# Designing a minibinder against a CcdB family protein

The target is a CcdB family protein from Phenylobacterium.

Target sequence: MRQFDVLQNPNSATRQYSPFVVVLQSHHLDPLDTIFLAPLVIDAQRQMSSLDISIEFEGRHLVLAIAEAAGVPRQGLGRALGSVVEHEEEIRRAFDPLMTGF

Starting binder: MKSPKEIAKEIKELHEKVFEEFVAKGGKGPDELLEEMLKAIRKKYGLDEKNEKDRKKAKKYYYIFLYFLINGLDDLQ

Modelled complex:
Amino acid sequence: MRQFDVLQNPNSATRQYSPFVVVLQSHHLDPLDTIFLAPLVIDAQRQMSSLDISIEFEGRHLVLAIAEAAGVPRQGLGRALGSVVEHEEEIRRAFDPLMTGF
Amino acid sequence: MKSPKEIAKEIKELHEKVFEEFVAKGGKGPDELLEEMLKAIRKKYGLDEKNEKDRKKAKKYYYIFLYFLINGLDDLQ
Repeated sequence: MRQFDVLQNPNSATRQYSPFVVVLQSHHLDPLDTIFLAPLVIDAQRQMSSLDISIEFEGRHLVLAIAEAAGVPRQGLGRALGSVVEHEEEIRRAFDPLMTGF
Repeated sequence: MKSPKEIAKEIKELHEKVFEEFVAKGGKGPDELLEEMLKAIRKKYGLDEKNEKDRKKAKKYYYIFLYFLINGLDDLQ
């Protein structure tokens, strides 16, 4: 499992509006640690924020909602279905305006 | 005053504790976990949920943690 891998959303209750999740973690964690994921959501029902990134995946127009990232157990995650590494710069820069205040 | 890197490390540790409690209570939704994280941040830093500046500050701390998570702690050296 690598940073920016796309997985099926492990939460079946939200899968209909968030079919996928994206791995955000940049470095190795202990085997018992959580893995941080951000949802890839269907954009037709979403008010875009400055932290949202437009993503095309499997021919679908989706939104990566980085501000909604949360950790889940590494156990129970599926295999990578693909990657959004081509959006790496946008994802890494998403919080740049926030960081300029330091 | 704590640096952004120090804040991120504290939030990471806080998340580990919050996540353990969240799962133990049967919590499952990412939205619920995010709210539990924001509550824990407010408690840790003495921030008031009823104060708009404090609510924004708690979100800012969580976003600092996300920044370091995405970019790694070494990216700011």

All structures and effects described here are computational predictions, judged at the binding interface rather than measured.

## 1. Y67I and I70K

Binder Tyr67 rests on target Phe95 and Met99. Binder Ile70 sits among target Leu24, Ile91, Arg92 and Phe95, its backbone hydrogen-bonded to Gln3 and Arg92. Given Y67I and I70K, predicted binding drops sharply, and the parent sequence stays.

No reliable bound arrangement emerges. Burying a charged lysine in a largely hydrophobic site is a plausible cause, although Y67I may contribute.

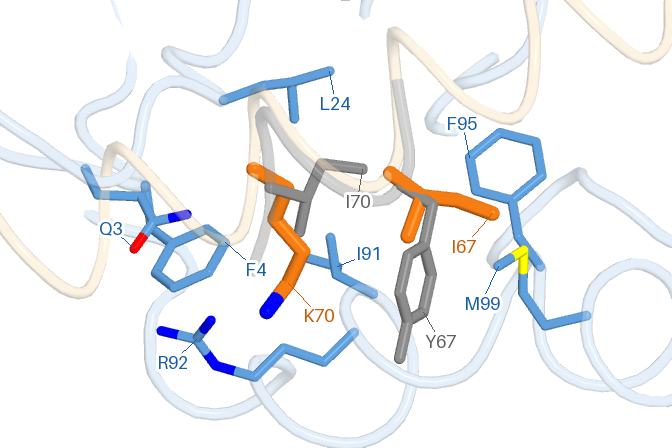
I70K and Y67I laid onto the parent's pose near target Leu24, Phe95 and Met99, with old side chains gray, new ones orange and target residues blue. Throughout, dashed lines are the polar contacts of just the one model drawn; the description keeps to bonds found in a majority of the models.

## 2. Y67F and F68L

Binder Tyr67 and Phe68 both touch target Met99, and Tyr67 also meets target Phe95. The predicted interface with Y67F and F68L is likely worse than that of the parent sequence, so neither is kept.

Phe67 retains both partners, but Leu68 makes no lasting contact. Either the missing hydroxyl or reduced cover over Met99 could be responsible.

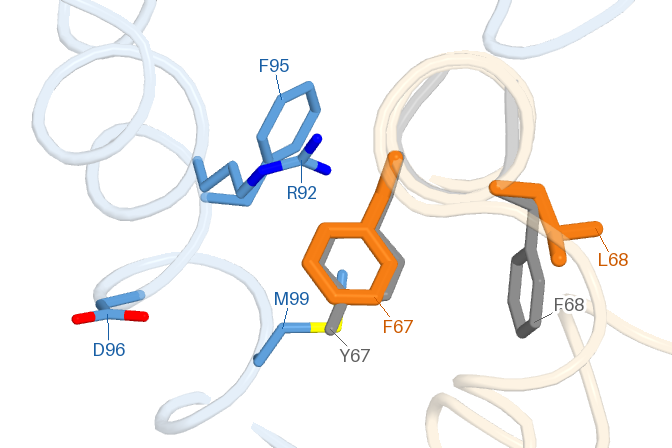
Y67F and F68L beside target Phe95, Asp96 and Met99.

## 3. Y63H

Binder Tyr63 lies against target Leu51, Ala67 and Phe95. Carrying Y63H, the mutant is predicted to bind about as well as the parent sequence, which is retained.

His63 gives up Leu51 but hydrogen-bonds to the Ala67 backbone, while binder Phe19 gains target Leu32. These changes may cancel out, suggesting that tyrosine is not essential here.

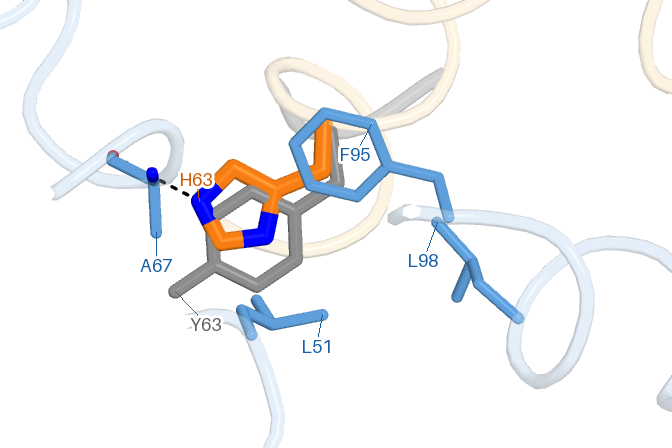
Y63H with target Leu51, Ala67, Phe95 and Leu98.

## 4. P4K, L33Q and L34K

Binder Pro4 touches target Met99 and Phe102. In the binder's second helix, Leu33 meets target Gly71, and Leu34 grazes target Ala67 and Glu68. Predicted binding with P4K, L33Q and L34K improves, and this mutant becomes the parent sequence.

Lys4 keeps only Met99, while Gln33 and Lys34 hydrogen-bond to the backbones of Gly71 and Ala67, respectively. Polar side chains probably suit this accessible stretch of target backbone, though no single mutation can be credited.

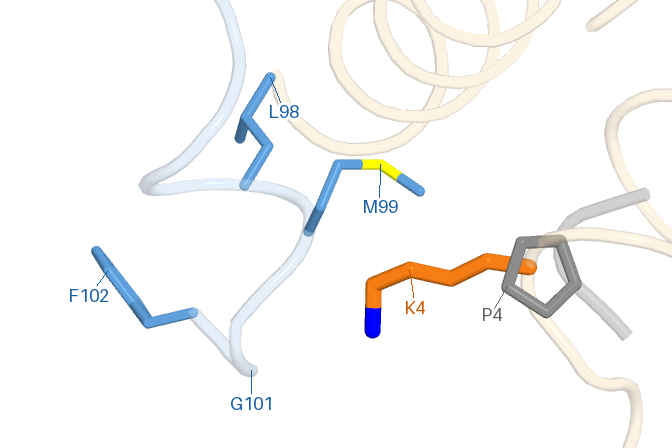
P4K near target Leu98, Met99 and Phe102.

## 5. L73N

Leu73, in a binder loop, only brushes target His27. Given L73N, predicted binding stays level, and the mutation is not adopted.

Asn73 just reaches target Leu29. Elsewhere, binder Gln33 gains target Ala70, and binder Asp31 approaches the like-charged target Glu68. Position 73 seems too peripheral to matter much.

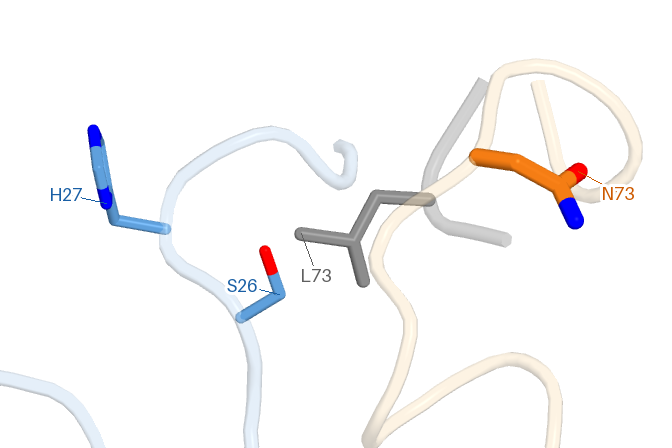
L73N near target Ser26 and His27.

## 6. H15S and Y63I

Binder His15 leans on target Phe36, and binder Tyr63 on target Leu51, Ala67, Phe95 and Leu98. With H15S and Y63I, the modelled interface is likely poorer than that of the parent sequence, which stays.

Ser15 has no stable partner, Ile63 loses Ala67, and binder Ile70 and Asn71 lose contacts with target Arg92. Smaller side chains may leave the interface less well filled.

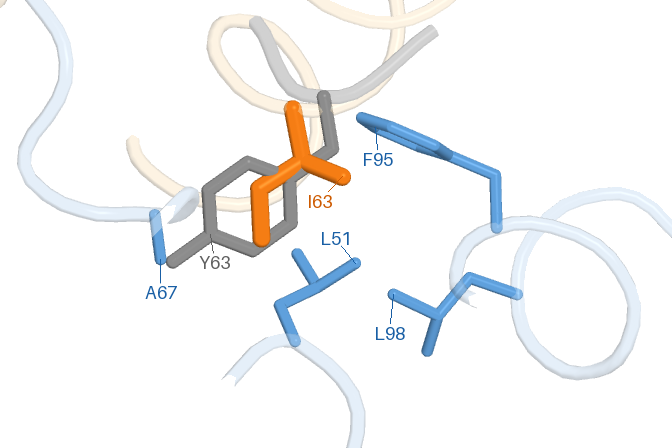
Y63I among target Leu51, Ala67, Phe95 and Leu98.

## 7. F19V

Binder Phe19, in the first helix, covers Thr34, Val72 and Pro73 on the target's strands. Carrying F19V, the binder is expected to be weaker than the parent sequence, so Phe19 remains.

Val19 reaches only target Thr34 and Gly71, and the binder shifts. Its first helix finds new contacts, but its Lys34 and Tyr62 lose their hydrogen bonds to the target backbone. The broad ring probably helps seat the whole binder.

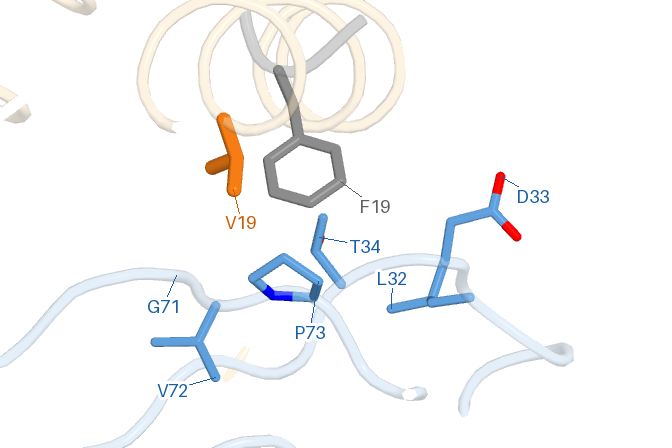
F19V against target Thr34, Gly71, Val72 and Pro73.

## 8. F19L, E20Q and L69F

Binder Phe19 spans target Thr34, Val72 and Pro73, binder Glu20 has no regular partner, and binder Leu69 touches target Gln25, Leu29 and Phe36. Predicted binding with F19L, E20Q and L69F worsens greatly, and all are discarded.

Leu19 contacts target Leu32 and Thr34, leaving Val72 and Pro73, while Phe69 keeps the same neighbors. Binder Gln33 and Asn71 lose hydrogen bonds. Removing one ring and adding another may both disturb the fit.

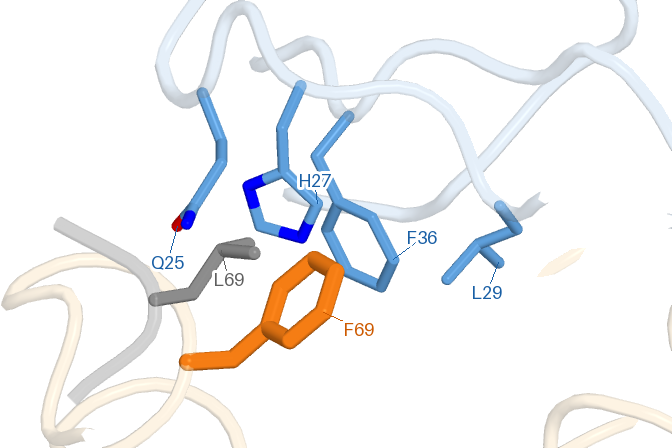
L69F beside target Gln25, His27, Leu29 and Phe36.

## 9. G29E

Binder Gly29, in the loop before the second helix, makes no persistent contact. Given G29E, predicted binding rises, and the mutation joins the parent sequence.

Glu29 hydrogen-bonds to Asn11 in a target loop. Glutamate supplies reach and an acceptor group that glycine lacks, which probably explains the gain from this lone mutation.

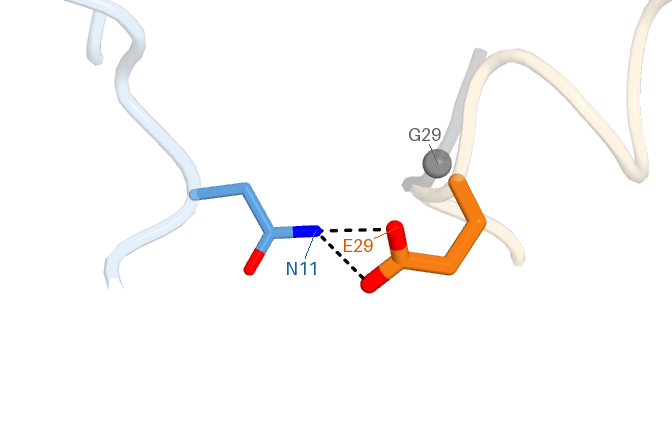
G29E with target Asn11.

## 10. K4W, K12V and Y67L

Binder Lys4 touches target Met99, binder Lys12 skims target Leu29, and binder Tyr67 rests on target Phe95 and Met99. The computed interface for K4W, K12V and Y67L is likely far worse than that of the parent sequence, which is kept.

Trp4 adds target Phe102, Val12 makes no consistent contact, and Leu67 keeps both partners. However, binder Asn71 lets go of target Arg92, and binder Ile70 of target Ile66. Tyrosine may help position this end of the third helix, but its effect is not isolated.

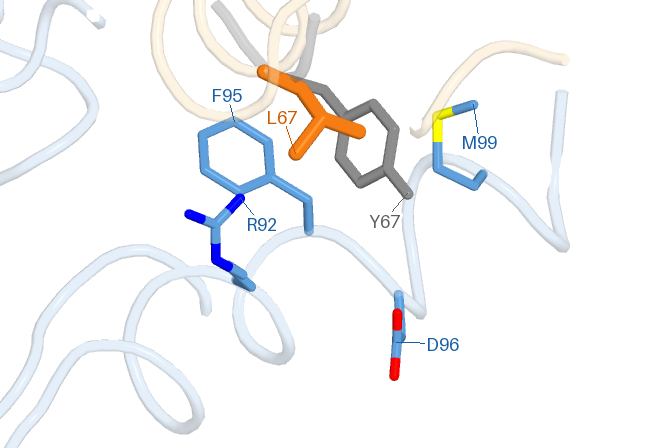
Y67L near target Arg92, Phe95 and Met99.

## 11. E20M, V23E and Q77M

Binder Glu20 and Gln77 have no settled contacts, and binder Val23 lightly touches target Pro73. Carrying E20M, V23E and Q77M, the mutant is predicted to bind more weakly than the parent sequence and is set aside.

Neither methionine engages the target, and Glu23 still only grazes Pro73. Binder Ile70 loses target Ile66, but the contacts do not clearly explain the result.

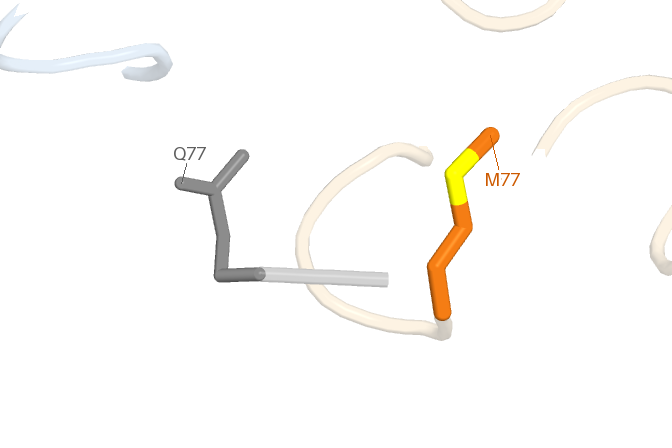
Q77M, with the parent laid onto the mutant's pose and no target residue close enough to draw.

## 12. K12R, Y62L and F65V

Binder Lys12 brushes target Leu29. In the binder's third helix, Tyr62 hydrogen-bonds to the backbone of target Ala69, and Phe65 meets target Phe36. Modelled binding with K12R, Y62L and F65V worsens severely, leaving the parent sequence unchanged.

Arg12 gains target Leu29, Asp30 and Leu32, but Leu62 and Val65 both disengage, and binder Glu29 loses its bond to target Asn11. The new contacts apparently cannot replace those of the aromatic pair.

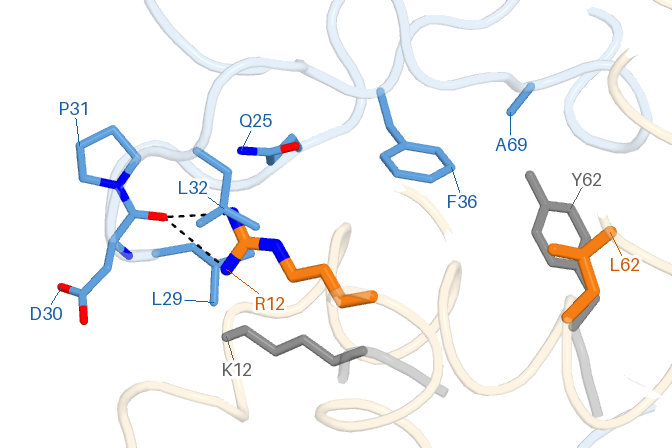
K12R and Y62L with target Leu29, Asp30, Leu32 and Ala69.

## 13. Y62D and Q77E

Binder Tyr62 bonds to the backbone of target Ala69, while the binder's terminal Gln77 has no fixed partner. Given Y62D and Q77E, predicted binding drops steeply, and neither is carried forward.

Neither acidic residue holds a contact. Binder Lys34 switches its bond from target Ala67 to Ala69, and binder Leu66 leaves target Phe36. As in mutant 12, the replacement at position 62 probably lacks tyrosine's reach and hydroxyl donor, though Q77E may also matter.

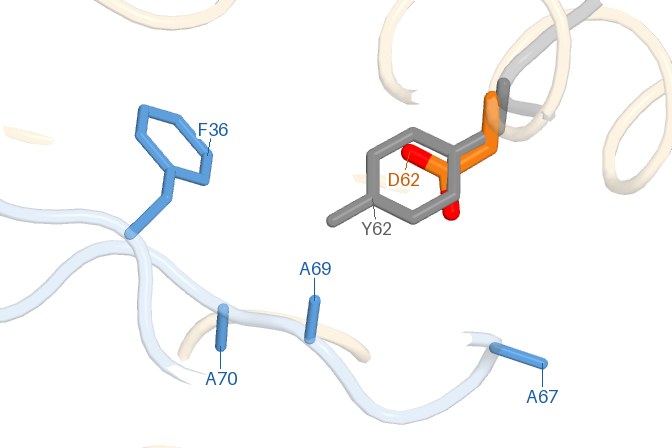
Y62D near target Phe36, Ala67 and Ala69.

## 14. Y63K and L69Q

Binder Tyr63 contacts target Leu51, Ala67, Phe95 and Leu98. Binder Leu69 touches target Gln25, Leu29 and Phe36, with its backbone bonded to Ser26. The predicted interface for Y63K and L69Q is likely better than that of the parent sequence, and both are adopted.

The binder shifts, with Lys63 retaining only Leu51. Gln69 keeps Phe36 and hydrogen-bonds to target His27. Binder Val23, Glu29 and Lys60 settle against target Pro73, Asn11 and Leu98, respectively, although some contacts with target Arg92 go. The gain may come from the new bond, the new seating or both.

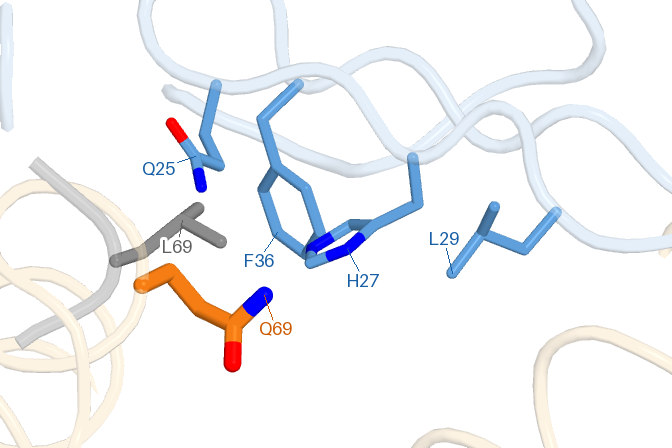
L69Q beside target Gln25, His27, Leu29 and Phe36.

## 15. E29D and L66M

Binder Glu29 bonds to target Asn11, and binder Leu66 nestles among target Phe36, Ala67, Ala69 and Phe95. Carrying E29D and L66M, the binder is expected to be much weaker than the parent sequence, which stands.

Asp29 scarcely reaches Asn11. Met66 keeps leucine's partners, but binder Gln69 loses its bond to target His27. Aspartate is probably too short, and methionine may alter the local fit.

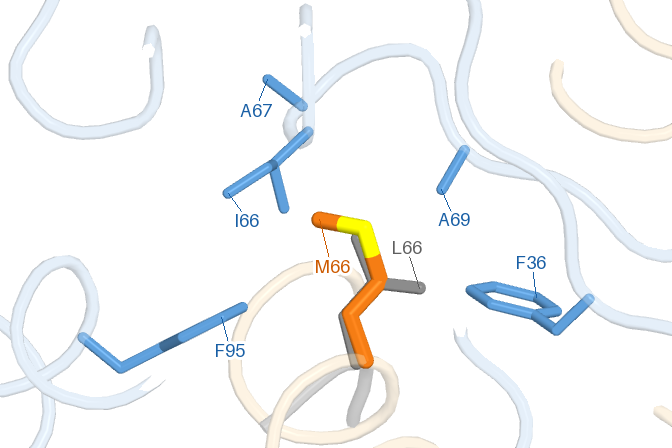
L66M among target Phe36, Ala67, Ala69 and Phe95.

## 16. Y67I and Q69R

Binder Tyr67 covers target Phe95 and Met99, while binder Gln69 bonds to target His27 and touches Phe36. Predicted binding with Y67I and Q69R worsens greatly, and both are rejected.

Arg69 bonds to target Gln25 instead, and Ile67 moves to target Phe102. In the shifted complex, binder Lys60 and Ile64 lose target Leu98, and binder Leu66 loses Phe95. The pair seems to unseat the third helix from its hydrophobic patch.

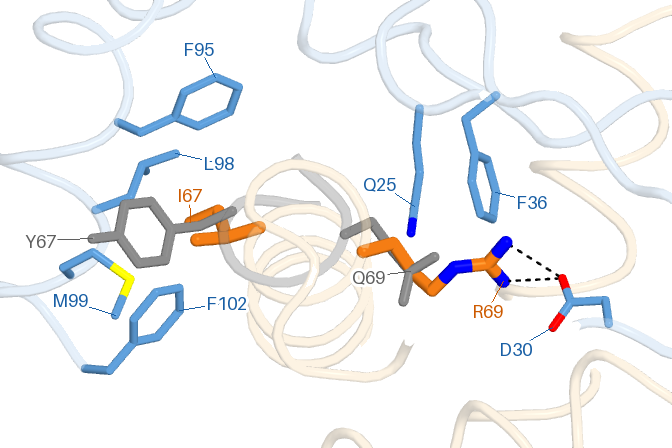
Q69R and Y67I with target Gln25, Phe36, Phe95 and Phe102.

## 17. E29I

Binder Glu29 both lies against target Asn11 and hydrogen-bonds to it. Given E29I, predicted binding drops sharply, so glutamate stays.

The mutant cannot be placed on the target with confidence. Isoleucine's side chain cannot form the bond, but glycine also lacked it and still docked, so a branched hydrophobic residue may additionally disturb this loop.

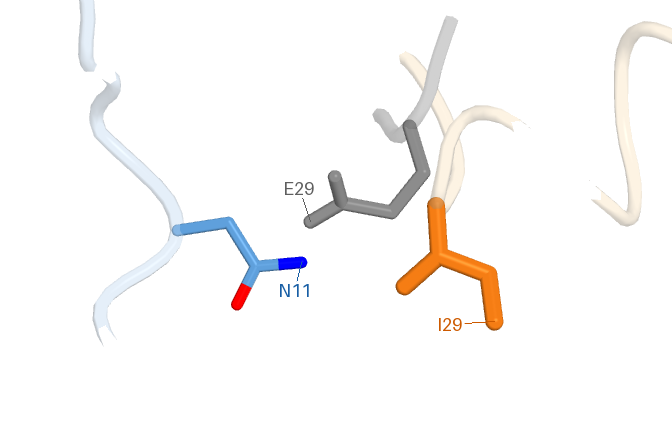
E29I laid onto the parent's pose beside target Asn11.

## The final design and what the target wants

The best design is mutant 14, which carries P4K, G29E, L33Q, L34K, Y63K and L69Q. Its interface is modelled with confidence, and it is predicted to bind far better than the starting binder.

Final sequence: MKSKKEIAKEIKELHEKVFEEFVAKGGKEPDEQKEEMLKAIRKKYGLDEKNEKDRKKAKKYYKIFLYFQINGLDDLQ

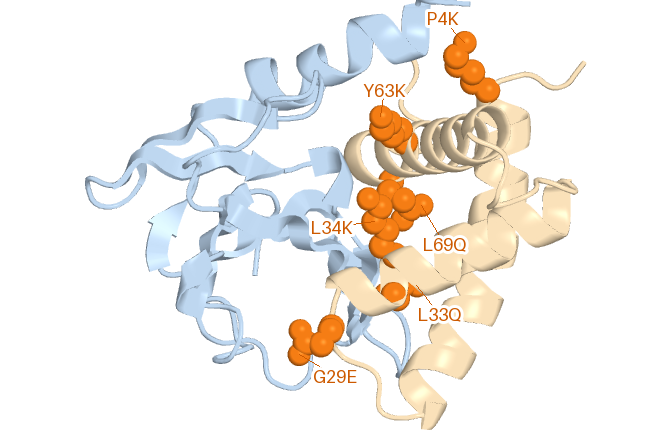
The final complex, with the target pale blue, the binder pale orange and side chains that differ from the start as orange spheres.

The predictions favor a hydrophobic face on the binder's third helix. Ile64, Phe65, Leu66, Tyr67, Phe68 and Ile70 together cover target Leu24, Phe36, Phe95, Leu98 and Met99. From the first helix, a large ring at position 19 is favored over target Thr34, Val72 and Pro73.

Around this core, they favor polar side chains long enough to hydrogen-bond. Binder Glu29 reaches target Asn11, and binder Gln69 reaches target His27. Binder Gln33, Lys34 and Tyr62 reach the target backbone at Gly71, Ala67 and Ala69, and Lys34 also forms a salt bridge with target Glu68. Of these, only Glu29 has its benefit shown in isolation. Binder positions 63 and 73 tolerate polar residues.

The predictions argue against shrinking binder Phe19 or putting isoleucine at position 29. With less certainty, because the mutations come in groups, they also disfavor replacing Tyr62 or Tyr67, shortening Glu29, placing phenylalanine or arginine at position 69, and burying a charge at position 70.